The target is the bacterial mycofactocin system protein MftB, with the sequence: MQSKPETRYKLAPGSQVREEDFGLLFYTMAGPRLYFLSCGGLLDRYFFNGEITLEKWMRHNRGRDAVSKALMLSLINSLNQLKEKGVIIEC

The starting design is a 90-residue minibinder, with the sequence: HLKFKDGYDYLLKNATLDDALEAVEKFMEEKGFTGLEESDIEKDKASNGNLVYILYITARDEDGRIYILATLIYFPSPTTAKVYIFVFEL

This is the structural model for those sequences.
């Protein structure tokens, strides 16, 4: 199952997120486990409240010339991996 | 099942990985934790290329409660360590 720019995300139940110098740090009750997302400031904790699509987030926060296709695909892949691990869910 | 209890973070100047691991041991001593089991240390890199280390320690307190200490050690520079400890009760 593959994440797309029109998808909204929220933290899975039992997951938390912190903003750190390296990006975002997640911790889950399942395990427990720590995960991090090296997003270079592209996302913050508010992206994971389920209220905005990835496409709209990037347009609103980065403008129309902000993000390369390669970077967008890398970010989508990272979000898919977090989803596969149960850290975040699509909504 | 697991219950998040507390999160702690520490900044260590002029510190190696060994110094950061020693700080985790001192944290456990201060909290009255005895280490029962320790994971391998996972090594990774943040987006800026800086090193991140992750390990999980199973510990017991003086009352016999069992915890997992989810630990992350981040080096924003070669000699500065930030140590994060997240305490979960089983």
């Amino acid at each position: 199952m593959q994440s797309k720019p029109e998808t909204r995300y929220k933290l899975a139940p039992g997951s938390q997120v912190r903003e750190e110098d390296f990006g975002l740090l997640f911790y889950t009750m399942a395990g427990p486990r720590l995960y991090f997302l090296s997003c270079g400031g592209l996302l913050d904790r508010y992206f994971f409240n389920g209220e905005i699509t990835l496409e709209k987030w990037m347009r609103h926060n980065r403008g129309r010339d902000a993000v390369s296709k390669a970077l967008m695909l890398s970010l989508i892949n990272s979000l898919n991996q977090l989803k596969e691990k149960g850290v975040i869910i699509e909504c | 099942h697991l219950k998040f209890k507390d999160g702690y973070d520490y900044l260590l100047k002029n510190a190696t990985l060994d110094d950061a691991l020693e700080a985790v041991e001192k944290f456990m001593e201060e909290k009255g934790f005895t280490g029962l089991e320790e994971s391998d240390i996972e090594k990774d890199k943040a987006s800026n290329g800086n090193l991140v280390y992750i390990l999980y320690i199973t510990a017991r307190d003086e009352d016999g409660r069992i915890y997992i200490l989810a630990t992350l050690i981040y080096f924003p520079s070669p000699t500065t360590a930030k140590v994060y400890i997240f305490v979960f009760e089983l």

The site on the target is built from strands and the loops beside them. The strands present hydrophobic and aromatic side chains (F22, L25, Y27, L34, F36) along with charged ones (R18, E20, R33), while the loops add residues such as M29, A30, P32 and S38. All structures and outcomes described here are predictions from a structural model, plausible but not checked by experiment. Each trial makes one edit to the working design, meaning the best binder so far, and is compared with it.

Q: What comes of changing F to L at position 4, in the binder's first strand?

A: The edit is predicted to be neutral. F4 lies against target Y27 and M29, whereas the smaller leucine reaches only Y27. Elsewhere, binder D9 loses its salt bridge to target R18, binder Y84 its hydrogen bond to target E20, and binder F86 its contact with target Y27. The contacts do not explain why these losses cost so little. The working design keeps F4.

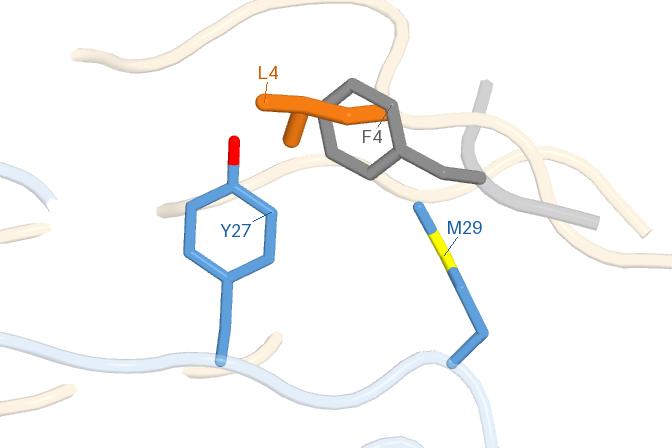
F to L at binder position 4 beside target Y27 and M29, with the old side chain in gray, the new one in orange and target residues in blue. Here and below, any dashes link polar atoms that lie close in one sampled model; the description keeps to bonds found in a majority of the models.

Q: How does the binder fare with Y to V at position 56, in its fourth strand?

A: It ranks far worse. Y56 rests against target R33 and hydrogen-bonds to the backbone of target L34. Valine has neither the reach nor the hydroxyl to do the same, which is a likely cause, although the variant cannot be placed reliably on the target and its contacts are unknown. Y56 stays.

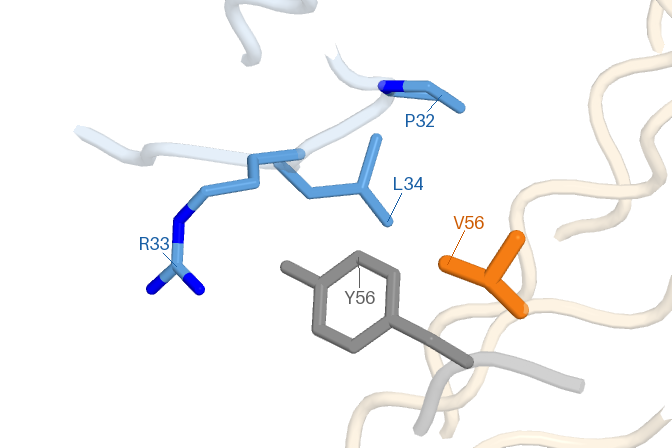
Y to V at binder position 56, with target P32, R33 and L34.

Q: In the binder's sixth strand, what does F to W at position 88 do?

A: It is predicted to be tolerated, with no real change in rank. F88 contacts target Y27, M29 and P32. Tryptophan lies against target Y27, G31 and P32 and hydrogen-bonds to the target backbone at T28 and M29, while binder I54 loses touch with target L34. The gains and losses may cancel, and F88 is kept.

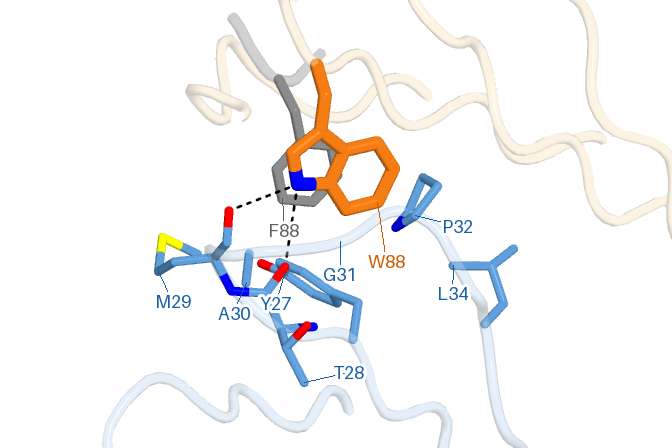
F to W at binder position 88, with target Y27 through P32 and L34.

Q: What is the effect of L to A at position 2, in the loop at the binder's N-terminus?

A: This is a predicted gain. Alanine keeps the contact that leucine makes with target P32, and its backbone now hydrogen-bonds to the backbone of target M29. Binder H1 also settles against target A30. The smaller side chain probably lets the end of the chain lie closer to this target loop. A2 enters the working design.

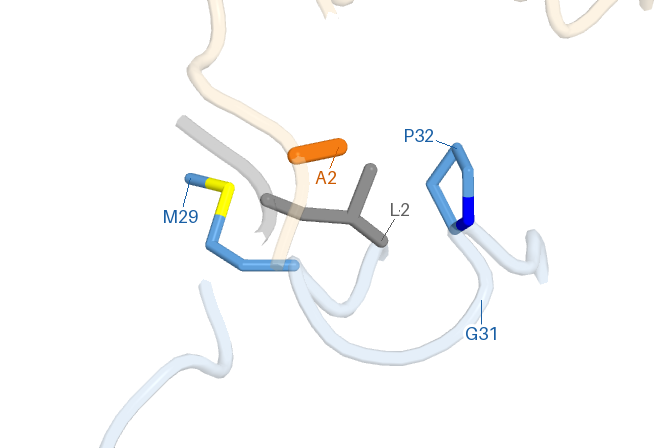
L to A at binder position 2, with target M29, G31 and P32.

Q: How does G to L at position 7, in the binder's first strand, compare?

A: It ranks better. Glycine makes no lasting contact with the target, while leucine leans on target R18, and binder L72 picks up a contact with target L25. Leucine may cover the nonpolar stretch of the arginine side chain, and it may also steady a strand that glycine leaves flexible. L7 is carried forward with A2.

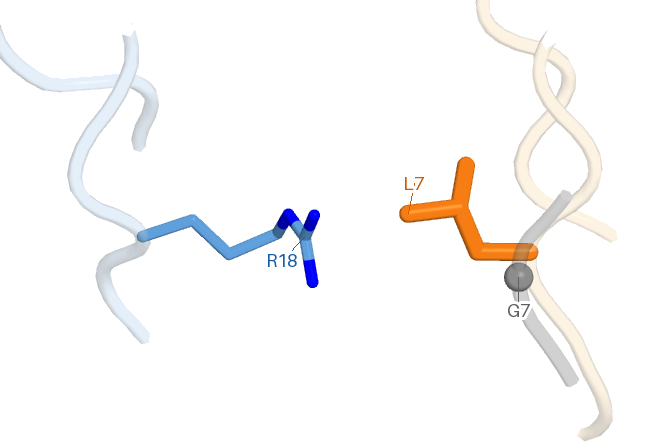
G to L at binder position 7, with target R18.

Q: What happens with D to S at position 44, in the binder's third strand?

A: The outcome is predicted to be neutral. D44 touches target F36, and the shorter serine has no consistent partner on the target. A charged carboxylate is a poor match for a hydrophobic ring, so the lost contact may be worth little. D44 remains.

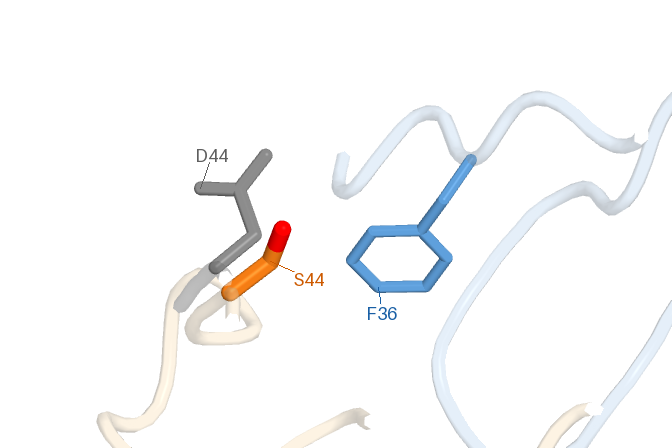
D to S at binder position 44, with target F36.

Q: Where does I to V at position 68, in the binder's fifth strand, leave the design?

A: It ranks about the same. Both side chains sit against target P32. Valine is one carbon smaller but similarly branched and hydrophobic, which appears sufficient for this contact. The working design retains I68.

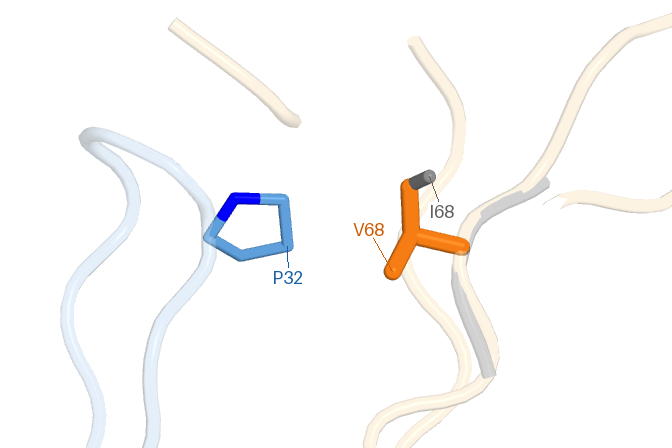
I to V at binder position 68, with target P32.

Q: What follows from F to W at position 86, in the binder's sixth strand?

A: The edit is predicted to be strongly deleterious. Tryptophan meets the same target residues as phenylalanine: R18, L25, Y27 and L34. The differences lie farther away, where binder S47 loses a hydrogen bond to target S38, binder V52 leaves target F36, and binder A46 meets target F22. This suggests that the larger ring fits only by shifting the binder across the site. F86 stays.

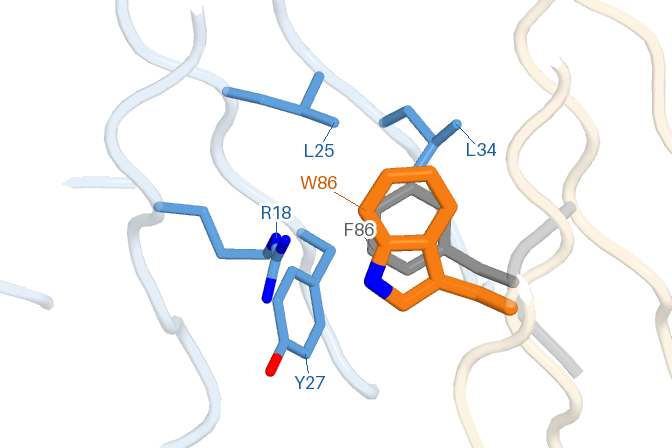
F to W at binder position 86, with target R18, L25, Y27 and L34.

Q: Back in the binder's third strand, what does D to Y at position 44 bring?

A: It is predicted to be tolerated, without benefit. Tyrosine contacts target F36, as aspartate does. An aromatic ring might seem the better partner for phenylalanine, but aspartate, serine and tyrosine all rank alike, so this position seems to contribute little. D44 is again retained.

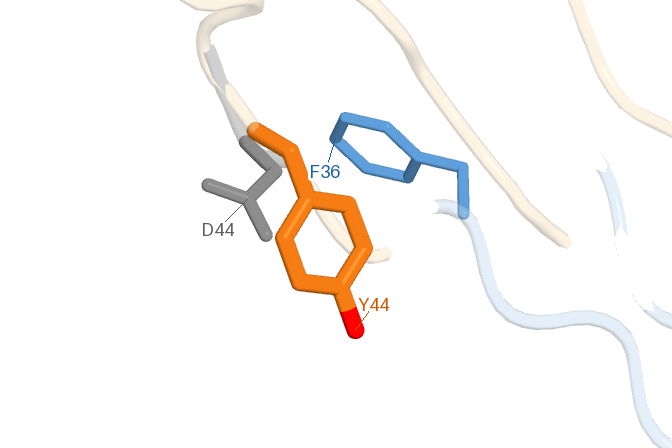
D to Y at binder position 44, with target F36.

Q: How does Y to A at position 56, in the binder's fourth strand, turn out?

A: The predicted loss is large. Alanine holds neither of tyrosine's contacts with target R33 and L34. Binder H1 and A2 also part from target M29, and binder F4 from target Y27. Binder Y74 and P76 gain contacts with target F36 and F22 respectively, while binder D9 comes near the like charge of target E20. Such widespread change suggests that Y56 helps set the position of the whole binder, and the edit is dropped.

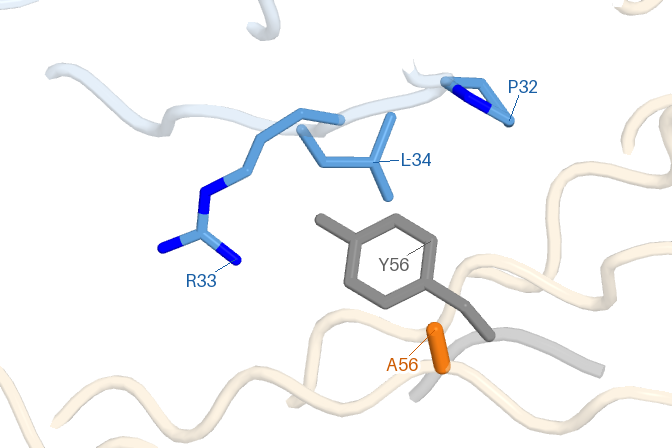
Y to A at binder position 56, with target P32, R33 and L34.

Q: And what of Y to S at position 56 of the binder?

A: Serine also ranks far worse and makes no persistent contact with the target. It has a hydroxyl, but on a side chain presumably too short to reach the backbone of target L34, and it has no ring to lay against target R33. Y56 stays.

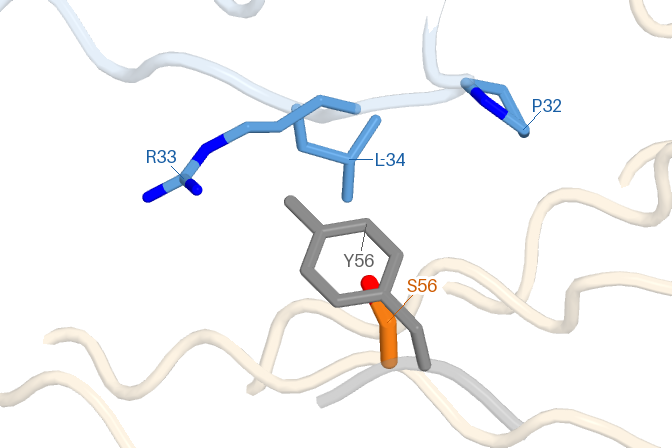
Y to S at binder position 56, with target P32, R33 and L34.

Q: What results from L to P at position 7, in the binder's first strand?

A: The edit is predicted to weaken binding greatly. Proline still touches target R18, but binder H1 loses target M29 and A30, and binder A2 loses its backbone hydrogen bond to M29. New contacts form between binder F4 and target Q16 and between binder A46 and target F22, along with a salt bridge from binder D6 to target R18. Proline lacks a backbone NH and restricts the chain's angles, so it probably distorts the strand and displaces the N-terminus. L7 is kept.

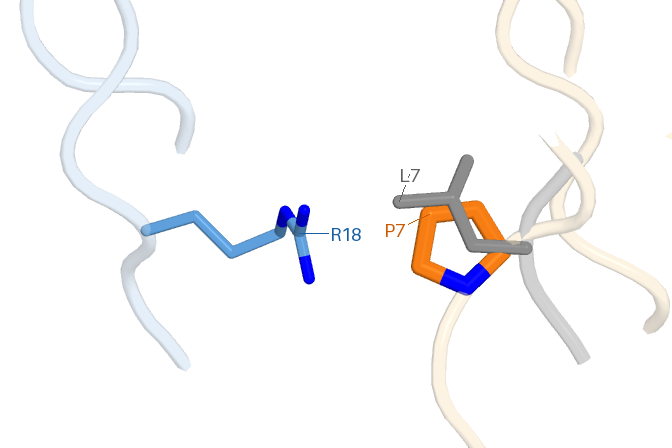
L to P at binder position 7, with target R18.

Q: In the binder's fifth strand, how does A to V at position 70 fare?

A: It is predicted to be severely damaging. The methyl group of A70 sits against target L34. With valine, no dependable arrangement of the complex emerges, so the contacts cannot be compared. A reasonable inference is that there is too little room here for a branched side chain. A70 remains.

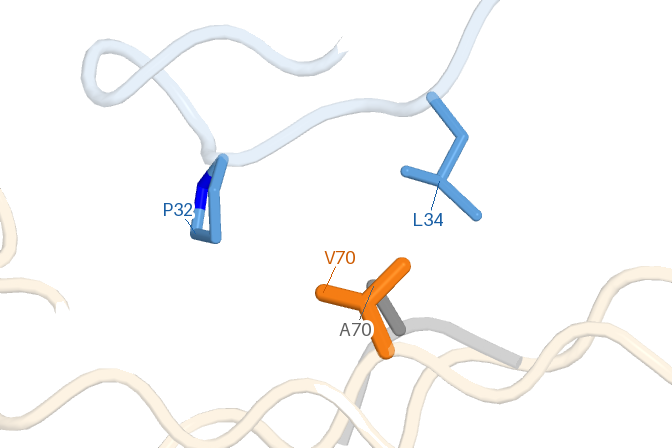
A to V at binder position 70, with target P32 and L34.

Q: What does L to V at position 7, in the binder's first strand, do?

A: The edit is predicted to be neutral, although valine only grazes target R18, where leucine rests against it. Since proline keeps that contact and ranks far worse, touching R18 cannot be the whole explanation at this position. A residue that suits a strand, as leucine and valine do better than glycine and proline, may matter more. The working design keeps L7.

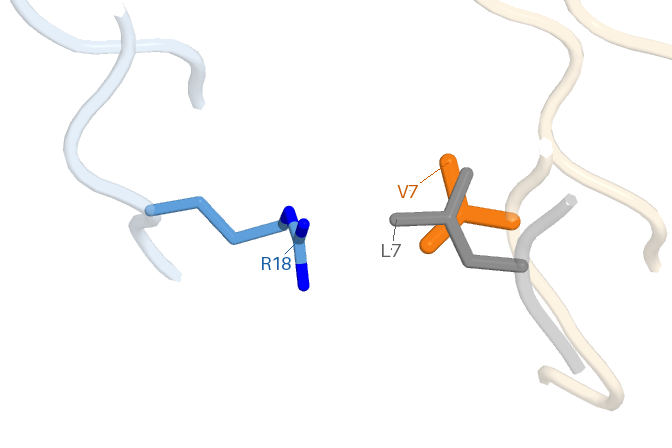
L to V at binder position 7, with target R18.

Q: With A2 and L7 now in the binder, what comes of F to W at position 88?

A: This time it ranks worse. Tryptophan makes the same contacts as before, including the hydrogen bonds to the backbone of target T28 and M29. However, binder H1 loses its contact with M29, and binder A2 its backbone hydrogen bond to that residue. Binder S47 trades a hydrogen bond to target S38 for one to the backbone of target G40, while binder A46 and I54 gain target F22 and F36 respectively. Tryptophan may compete with the binder's N-terminus for the same target loop, a cost that would be absent in the starting design. F88 stays.

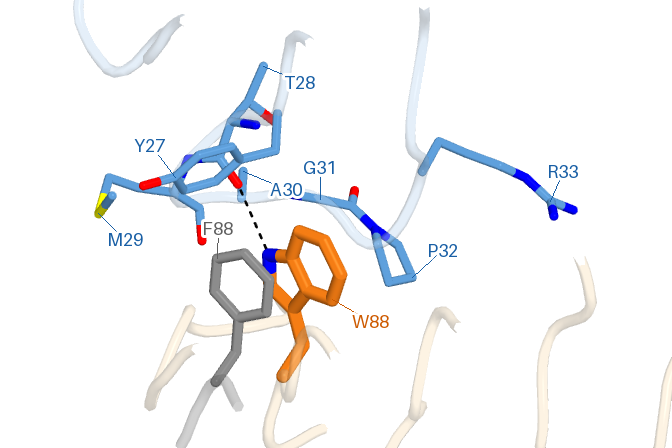
F to W at binder position 88, with target Y27 through R33.

Q: What is the effect of V to I at position 52, in the binder's fourth strand?

A: The edit is predicted to be beneficial. Valine contacts target F36, while isoleucine reaches both F36 and target F22. The extra carbon probably fills hydrophobic space beside these rings while preserving the branched shape that suits a strand. I52 joins the working design.

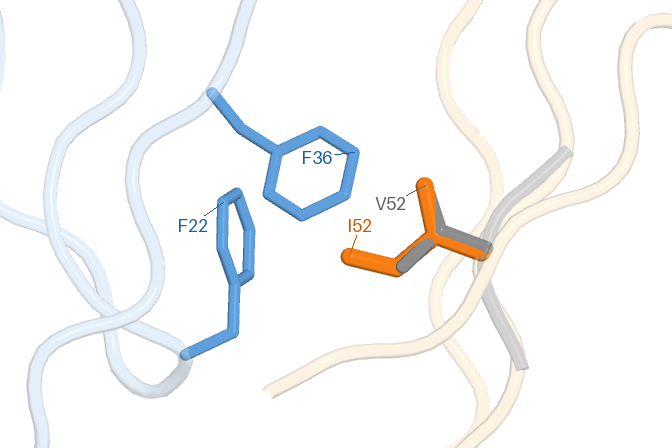
V to I at binder position 52, with target F22 and F36.

Q: How does Y to L at position 74, in the binder's fifth strand, compare?

A: It is a predicted loss. Leucine touches target F22 just as tyrosine does, but binder S47 loses its hydrogen bonds to target S38. The aromatic ring may seat this side of the binder so that the S47 loop can reach the target, though that link is indirect. Y74 is retained.

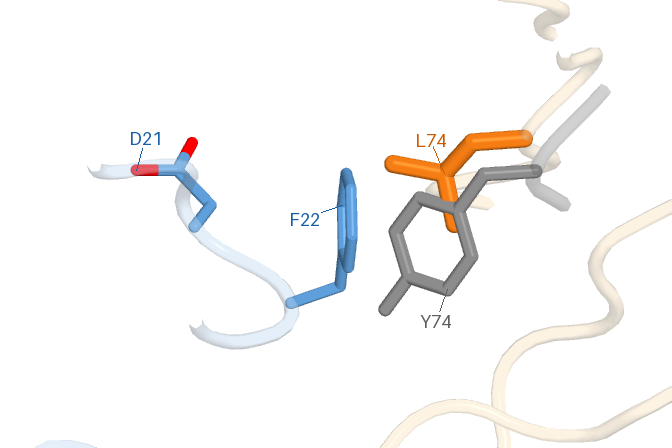
Y to L at binder position 74, with target D21 and F22.

The best design overall carries L to A at position 2, G to L at position 7 and V to I at position 52. It ranks far better than the start, and its interface is predicted with confidence. Its sequence is: HAKFKDLYDYLLKNATLDDALEAVEKFMEEKGFTGLEESDIEKDKASNGNLIYILYITARDEDGRIYILATLIYFPSPTTAKVYIFVFEL

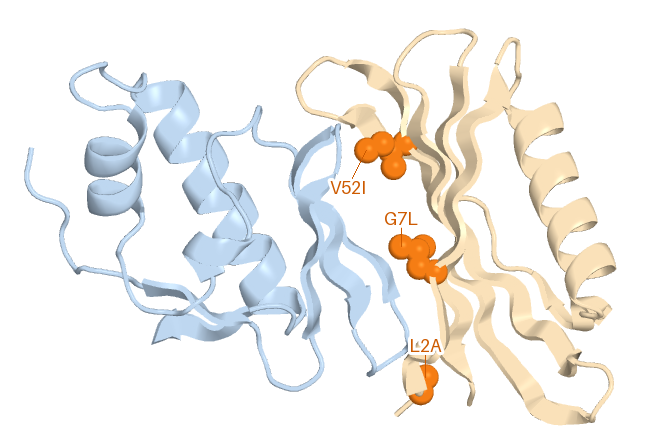
The whole final complex, with the target in pale blue, the binder in pale orange and the side chains that differ from the start as orange spheres.

Against MftB, the predictions favor a binder whose strands present a closely fitted, mostly hydrophobic face. They call for tyrosine at binder position 56, lying against target R33 and bonding to the backbone of target L34. They also favor a small alanine at binder position 70, opposite that same leucine, and phenylalanine at binder position 86, among target R18, L25, Y27 and L34. Near target F22 and F36, the preferred binder residues are I52 and Y74.

At the target loop containing M29 and P32, the predictions favor a small residue at binder position 2, which seems to allow backbone pairing, together with phenylalanine at position 88. Binder position 7 does best with a hydrophobic residue suited to a strand, such as leucine or valine. The best design also has modelled polar links from binder E42, S47, K82 and Y84 to target R33, S38, D21 and E20 respectively, though no trial tests them directly. Binder positions 4, 44 and 68 accept the substitutions tried.

The binder edits to avoid, according to the predictions, are a short side chain at position 56, extra bulk at 70 or 86, proline at 7, leucine at 74, and tryptophan at 88 once the N-terminus is paired with the target loop.